Engineer: Which surface does this nanobody cover on its target, a DUF2384 domain-containing protein from Pseudomonadota?

The target sequence is MAGQLQDVSIPHDVQERTALVTFIKIAEAWGLTTDQQIVLLGAPARSTFFKWKKEGGAIPSDTLERISHVFSIYKCLNILFPDPQRADQWIKRENKYWHGRSALDHMMKGRMADLIDVRRYLDAQRGG

The starting binder is EVQLVESGGGLVQAGGSLRLSCVASGIEPSFDFAAWYRQPPGNERDWVATIFVRITTYADSVKGRFTVSRDNAKNTLYLQMNSLEPEDTATYYCWDFDRKIWGQGTLVTVSS

Modelled complex:
Amino acid sequence: MAGQLQDVSIPHDVQERTALVTFIKIAEAWGLTTDQQIVLLGAPARSTFFKWKKEGGAIPSDTLERISHVFSIYKCLNILFPDPQRADQWIKRENKYWHGRSALDHMMKGRMADLIDVRRYLDAQRGG
Amino acid sequence: EVQLVESGGGLVQAGGSLRLSCVASGIEPSFDFAAWYRQPPGNERDWVATIFVRITTYADSVKGRFTVSRDNAKNTLYLQMNSLEPEDTATYYCWDFDRKIWGQGTLVTVSS
């Protein structure tokens, strides 16, 4: 089966850097501050975050999981909202589901579960 | 059972341009989350560029010279390479992050 080729794998550090760079671009699209980005990543030390951006480095599996949820949220928003500006602005919009707080406000509580809550909310909006 | 096939490589003089293509075929092919990687002779595979939904990202060494794009109607990922340098010599591979599959690669040789 052609999809089972294992001749060469992507080095793990290259995959981690690719994930981080993509996360940063999503955060820029959402207009997130550095502090908000750090919270989403599981509150790494500020110096560690900047080292990852500049040079790379080992990224904890918990942080990589958080990034994967952010990817899912971004993808789902772009499915739900054909207008890119509306898709990017949604994360900061007030939402009755969170009692007038935004999905971003909810995620700033900092737990993995808070990111998963937003992802699941959006998944439910697609299903109906 | 999706297959990726890269093409467009060749020999080019420094300062020149090439456009690489990666065609996805098979059952329900798509390029939602994809990347270009390259493997210089005798070295490990390095990241070049990534496209995710509407976001593109680039390695510092290629920023401003390379552009990744895709045509979903043709299930094709592109890498436009301008201002090529001998250090860009490598086999270029496309990668589908969701399916974790590679293409076979296309060789780019940049002569001085």
């Amino acid at each position: 089966m052609a999809g089972q080729l294992q001749d060469v794998s992507i080095p793990h550090d290259v995959q981690e850097r690719t994930a981080l760079v993509t996360f940063i671009k999503i955060a820029e699209a959402w207009g997130l501050t550095t502090d908000q980005q750090i919270v989403l990543l599981g509150a790494p030390a500020r110096s560690t975050f900047f080292k990852w951006k500049k040079e790379g480095g080992a990224i904890p599996s918990d942080t990589l999981e958080r990034i994967s949820h952010v990817f899912s949220i971004y993808k789902c928003l772009n499915i739900l909202f054909p207008d890119p500006q509306r898709a990017d602005q949604w994360i900061k919009r007030e939402n009755k589901y969170w009692h007038g707080r935004s999905a971003l406000d909810h995620m700033m509580k900092g737990r993995m579960a808070d990111l998963i809550d937003v992802r699941r909310y959006l998944d439910a909006q697609r299903g109906g | 059972e999706v297959q990726l096939v890269e093409s467009g490589g060749g020999l080019v003089q420094a300062g020149g341009s090439l456009r690489l293509s990666c065609v996805a075929s098979g059952i329900e092919p798509s390029f939602d989350f994809a990347a270009w990687y390259r493997q210089p002779p005798g070295n490990e595979r390095d990241w070049v560029a990534t496209i995710f939904v509407r976001i593109t990202t680039y390695a510092d060494s290629v920023k401003g010279r390379f552009t990744v794009s895709r045509d979903n109607a043709k299930n094709t990922l592109y890498l436009q390479m301008n201002s090529l340098e001998p250090e860009d010599t490598a086999t270029y591979y496309c990668w589908d992050f969701d399916r974790k599959i590679w293409g076979q690669g296309t060789l780019v040789t940049v002569s001085s």

Analyst: It covers a mostly helical face and a loop near the N-terminus. All structures and outcomes here are a model's predictions, plausible but untested by experiment. Numbering runs sequentially along each chain, without an antibody scheme.

Engineer: What about T56I in CDR2, where the threonine only grazes target K25?

Analyst: It ranks about level with the start, which remains our reference, the best design so far. Isoleucine finds no steady contact, so its extra hydrophobic surface probably goes unused.

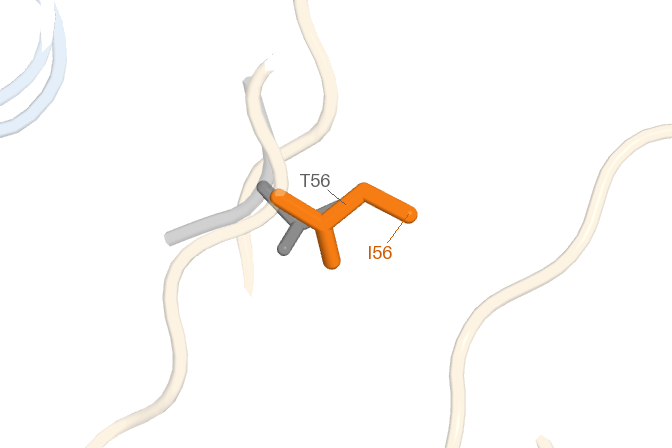
T56I, with the old side chain gray and the new orange; target residues, blue in other close-ups, are too distant to draw. Each close-up shows one of several predicted models, with close polar atoms joined by dashes; the description keeps to bonds found in a majority of the models.

Engineer: Next door, binder T57 rests against target V21 and K25. What does T57A do?

Analyst: It comes out ahead in the prediction and becomes the reference. Alanine keeps only the K25 contact, and binder W47 leaves target V14, so the contacts don't explain the gain.

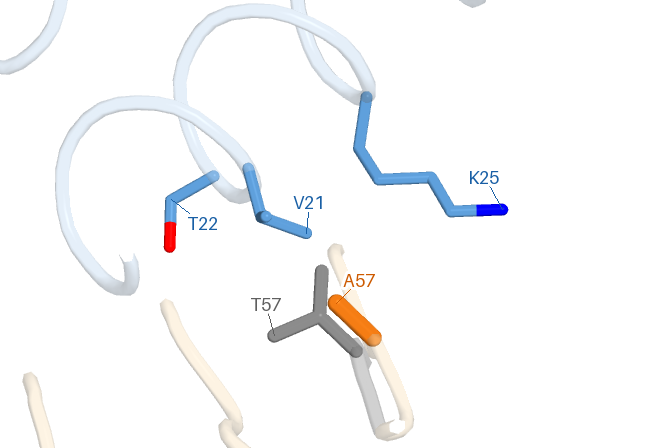
T57A with target V21, T22 and K25.

Engineer: And V53L? The valine lies against target Y74, K75 and N78.

Analyst: This swap is predicted to stabilize the complex and joins T57A in the reference. Leucine keeps Y74 and K75, perhaps fitting them better with its longer reach. Elsewhere, binder R45 gains a salt bridge to target D13.

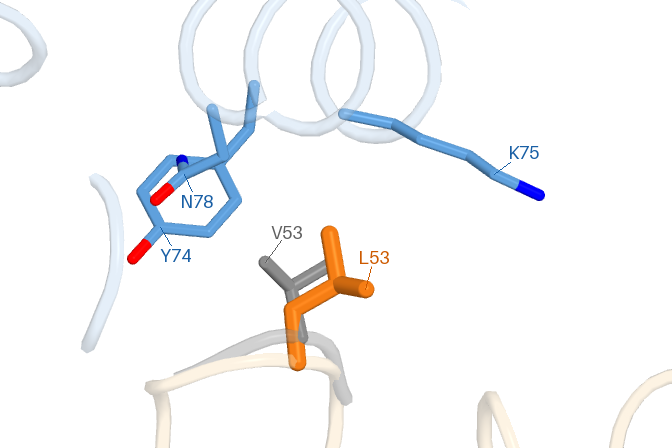
V53L with target Y74, K75 and N78.

Engineer: In CDR3, F97 touches target Q15, T18, A19 and F71. How does F97N fare?

Analyst: The ranking hardly moves, and the reference stays. Asparagine touches only T18, which suggests that the ring's broad contact contributes less than it appears to.

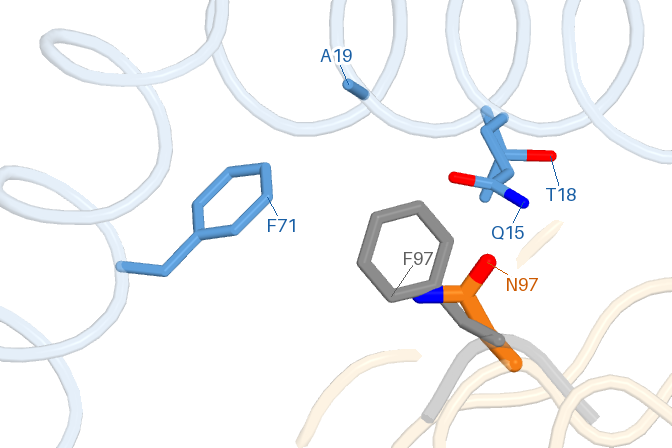
F97N with target Q15, T18, A19 and F71.

Engineer: R54S replaces a CDR2 arginine that hydrogen-bonds to target N78 and leans on P84. What follows?

Analyst: It is expected to reduce affinity. Serine hydrogen-bonds to target Y74 instead, and is probably too short to span the gap to the arginine's partners.

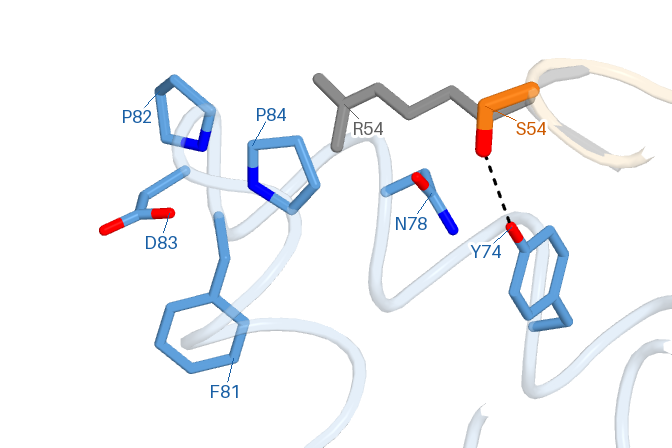
R54S with target Y74, N78, F81, P82, D83 and P84.

Engineer: Also in CDR2, F52 sits among target T22, I26, F71 and Y74. What about F52L?

Analyst: That variant ranks far lower. Leucine touches target F71, Y74 and K75 but loses T22 and I26, and the binder shifts. Hydrophobicity alone seems insufficient where the flat ring bridged both sides of the patch.

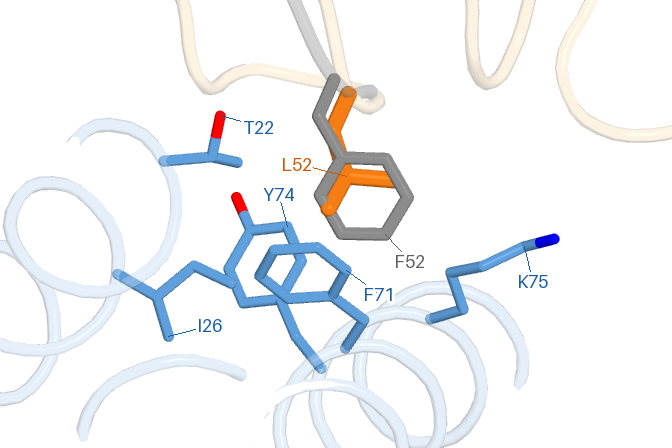
F52L with target T22, I26, F71, Y74 and K75.

Engineer: Suppose F52L comes with R54F, replacing both that ring and the arginine beside target N78 and P84?

Analyst: The pair comes out far behind in the prediction. Leucine now reaches target T22 but still misses I26, while binder F54 meets the arginine's partners without a hydrogen bond. The binder shifts again, and F52L alone could account for the loss.

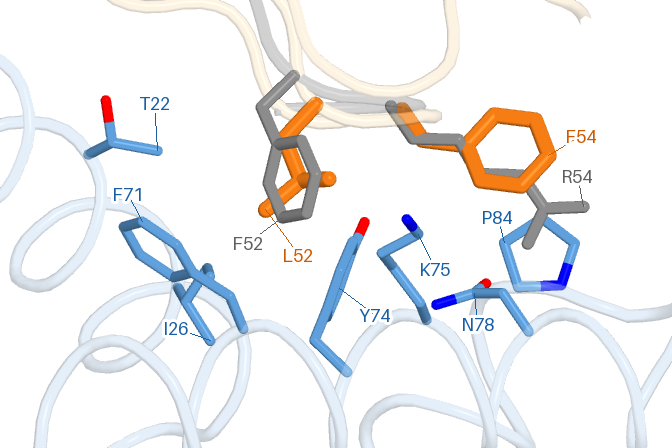
F52L and R54F with target T22, I26, F71, Y74, K75, N78 and P84.

Engineer: What if F52N puts an amide among target T22, I26, F71 and Y74?

Analyst: It is computed to be strongly unfavorable. The binder can't be placed reliably, so there are no new contacts to interpret. A small polar group is probably a poor match for this largely nonpolar patch.

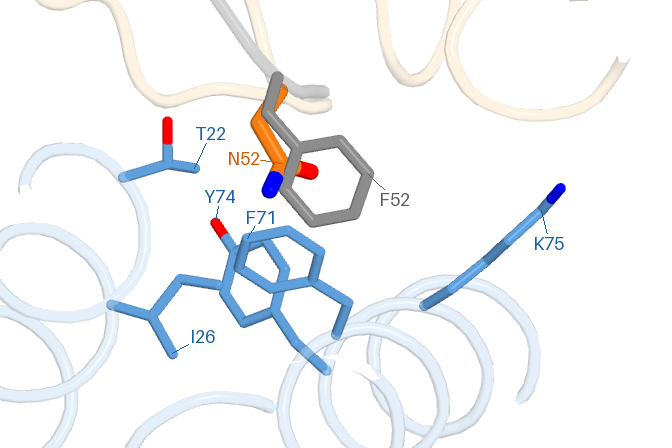
F52N with target T22, I26, F71, Y74 and K75.

Engineer: In CDR1, A35 just brushes target T18. Does A35G matter?

Analyst: It is computed to be roughly neutral and isn't kept. Glycine has no lasting contact, so the lost methyl apparently adds little.

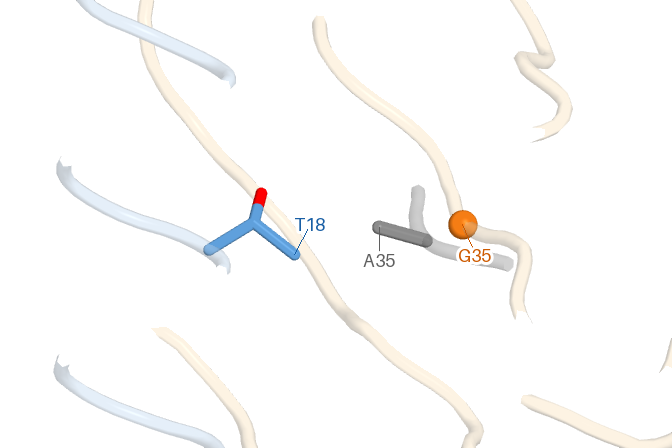
A35G with target T18.

Engineer: How about T56Q, back at the threonine that skims target K25?

Analyst: Predicted affinity is essentially unchanged, as is the reference. Glutamine also only skims K25, consistent with a position on the interface's fringe.

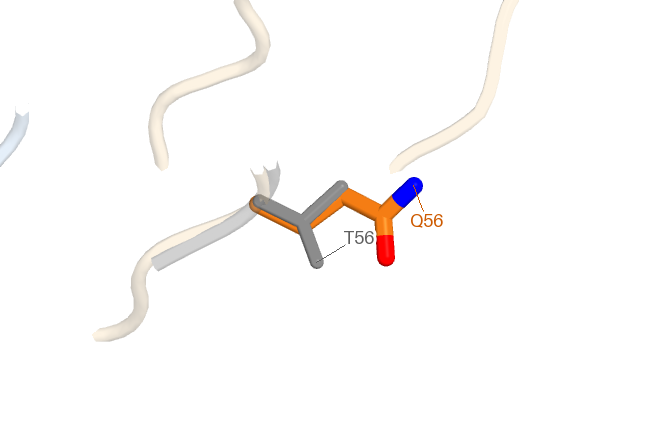
T56Q, with no target residue near enough to draw.

Engineer: F33 in CDR1 presses against target T18, T22 and F71. What happens with F33W?

Analyst: The swap is predicted to destabilize the complex. Tryptophan retains only F71, the binder moves, and its framework Y37 loses hydrogen bonds to target T18 and the V14 backbone. The larger ring probably doesn't fit the original arrangement.

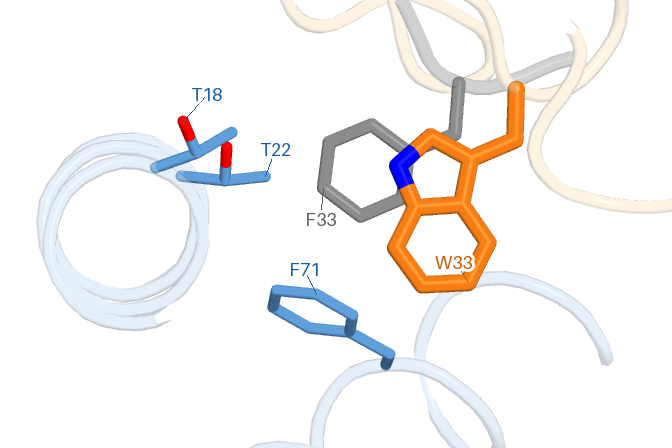
F33W with target T18, T22 and F71.

Engineer: And F97P, replacing the ring that covers target Q15, T18, A19 and F71?

Analyst: It comes out about even in the prediction, so the reference holds. Proline scarcely reaches T18, again suggesting that this ring is dispensable.

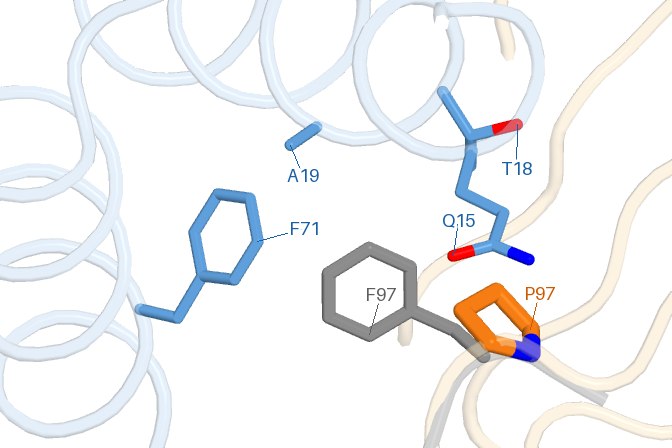
F97P with target Q15, T18, A19 and F71.

Engineer: F97Y adds a hydroxyl to that same ring, while D32S removes a CDR1 salt bridge to target K75. How do they do together?

Analyst: They rank lower. Serine only grazes K75, and tyrosine only grazes target T18. Since binder position 97 tolerates other swaps, the lost salt bridge is a plausible cause, but neither change is isolated.

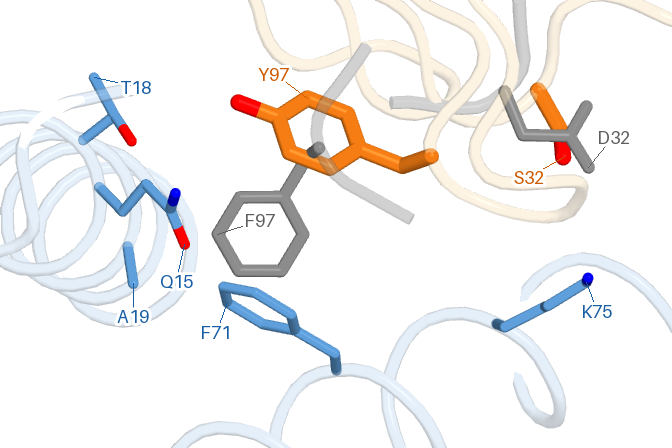
D32S and F97Y with target Q15, T18, A19, F71 and K75.

Engineer: Consider F52Q with R54Y. The phenylalanine contacts target T22, I26, F71 and Y74, and the arginine target N78 and P84.

Analyst: This variant is expected to reduce affinity sharply. No dependable binding arrangement emerges. Losing the binder's F52 ring is a likely cause, though the tyrosine's share can't be separated.

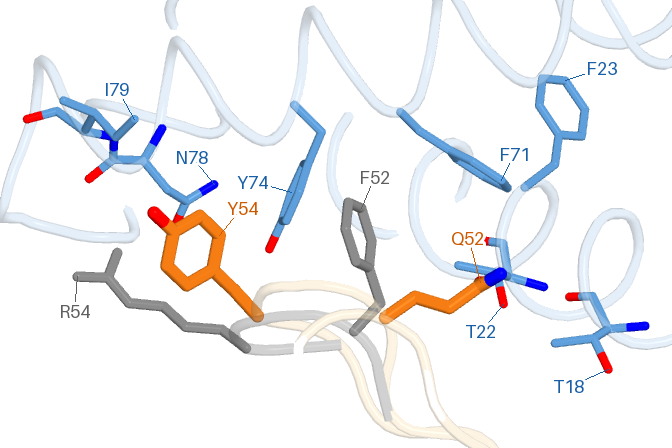
F52Q and R54Y laid onto the reference's pose, with target T18, T22, F23, F71, Y74, N78 and I79.

Engineer: What about I55L with D98E? I55 in CDR2 nestles against target K25, I26 and Y74, while D98 in CDR3 has no steady partner.

Analyst: Together they are expected to enhance affinity, and both enter the reference. Leucine keeps the same neighbors, and glutamate forms a salt bridge with target K75. Its extra methylene plausibly brings the charge within reach, but leucine's different branching may also help.

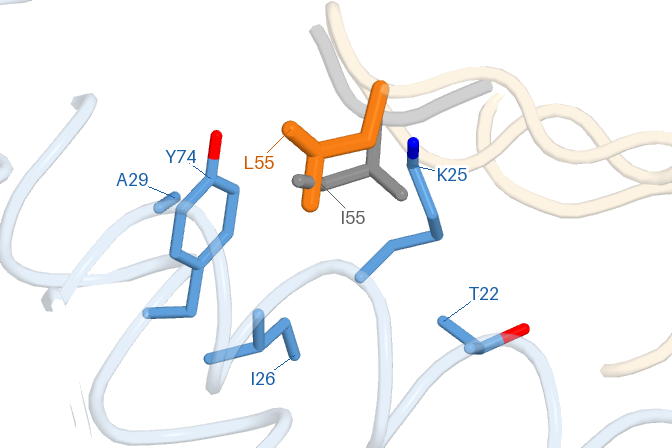
I55L with target T22, K25, I26, A29 and Y74.

Engineer: On that reference, what does F52S do at the ring's site among target T22, I26, F71 and Y74?

Analyst: It comes out behind in the prediction. Serine hydrogen-bonds to T22, which apparently can't repay the lost aromatic packing.

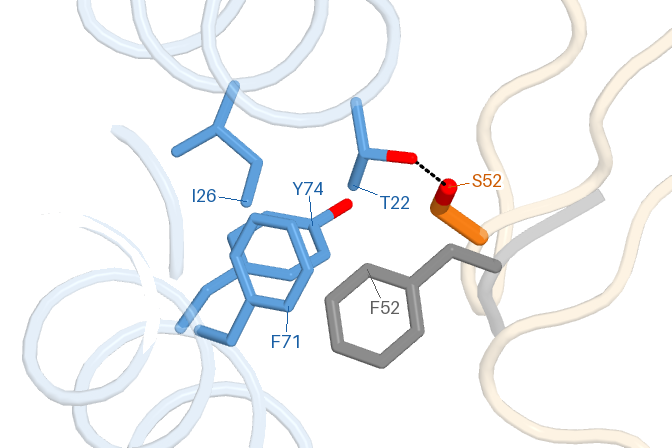
F52S with target T22, I26, F71 and Y74.

Engineer: And L55Y with I101V? The leucine touches target K25, I26 and Y74, and the CDR3 isoleucine makes no consistent contact.

Analyst: The pair is predicted to destabilize the complex greatly. Tyrosine lies against Y74 and hydrogen-bonds to it, but gives up K25 and I26, while valine stays unengaged. The tyrosine may be too bulky, though an indirect effect of I101V can't be excluded.

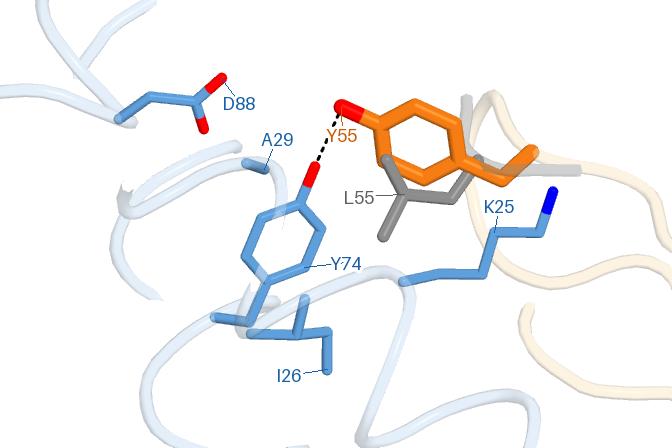
L55Y with target K25, I26, A29, Y74 and D88.

Engineer: How does F33S fare, at the ring that meets target T18, T22 and F71?

Analyst: It ranks far lower. Serine holds none of those contacts, and binder Y37 loses its hydrogen bond to the target's T18 backbone. With tryptophan also behind, phenylalanine seems well sized for this site.

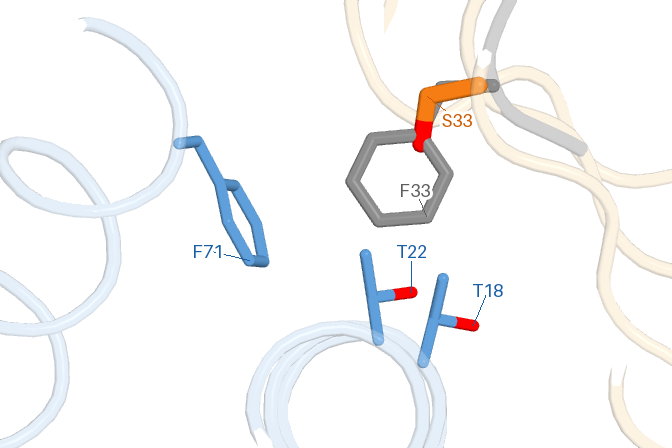
F33S with target T18, T22 and F71.

Engineer: Which design is best overall?

Analyst: The one carrying V53L, I55L, T57A and D98E, which ranks far higher than the start and has a confidently predicted interface.

Its sequence is EVQLVESGGGLVQAGGSLRLSCVASGIEPSFDFAAWYRQPPGNERDWVATIFLRLTAYADSVKGRFTVSRDNAKNTLYLQMNSLEPEDTATYYCWDFERKIWGQGTLVTVSS

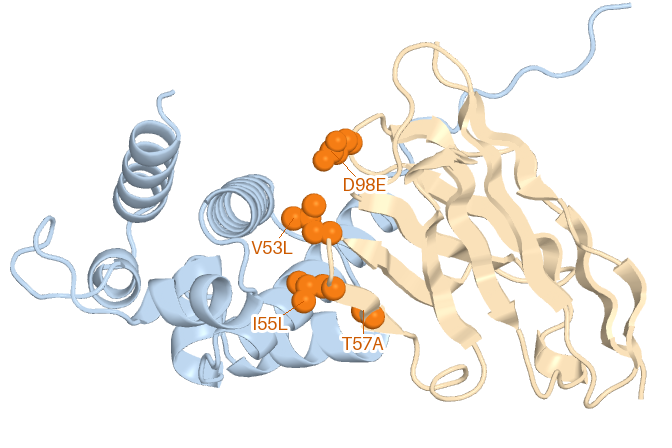
The final complex, with the target pale blue, the binder pale orange and side chains that differ from the start as orange spheres.

Engineer: So what does this target want from a binder?

Analyst: The predictions favor phenylalanines at binder positions 33 and 52, covering target T18, T22, I26, F71 and Y74, flanked by leucines at 53 and 55 and a small alanine at 57. Around that core they favor long charged side chains. Binder R54 reaches target Y74, N78, P84 and D88 in the final model, and binder E98 pairs with target K75, although E98 and L55 are only assessed together. The binder's framework Y37, W47 and W102 cover the target's N-terminal stretch, but no swap probes them.

Binder positions 35, 56 and 97 tolerate the single swaps tried, without gain. The predictions argue against replacing either core phenylalanine or shortening R54 to serine. Less certainly, because the evidence comes from paired swaps, they also disfavor a bulky ring at binder position 55 and leaving target K75 without an acidic partner.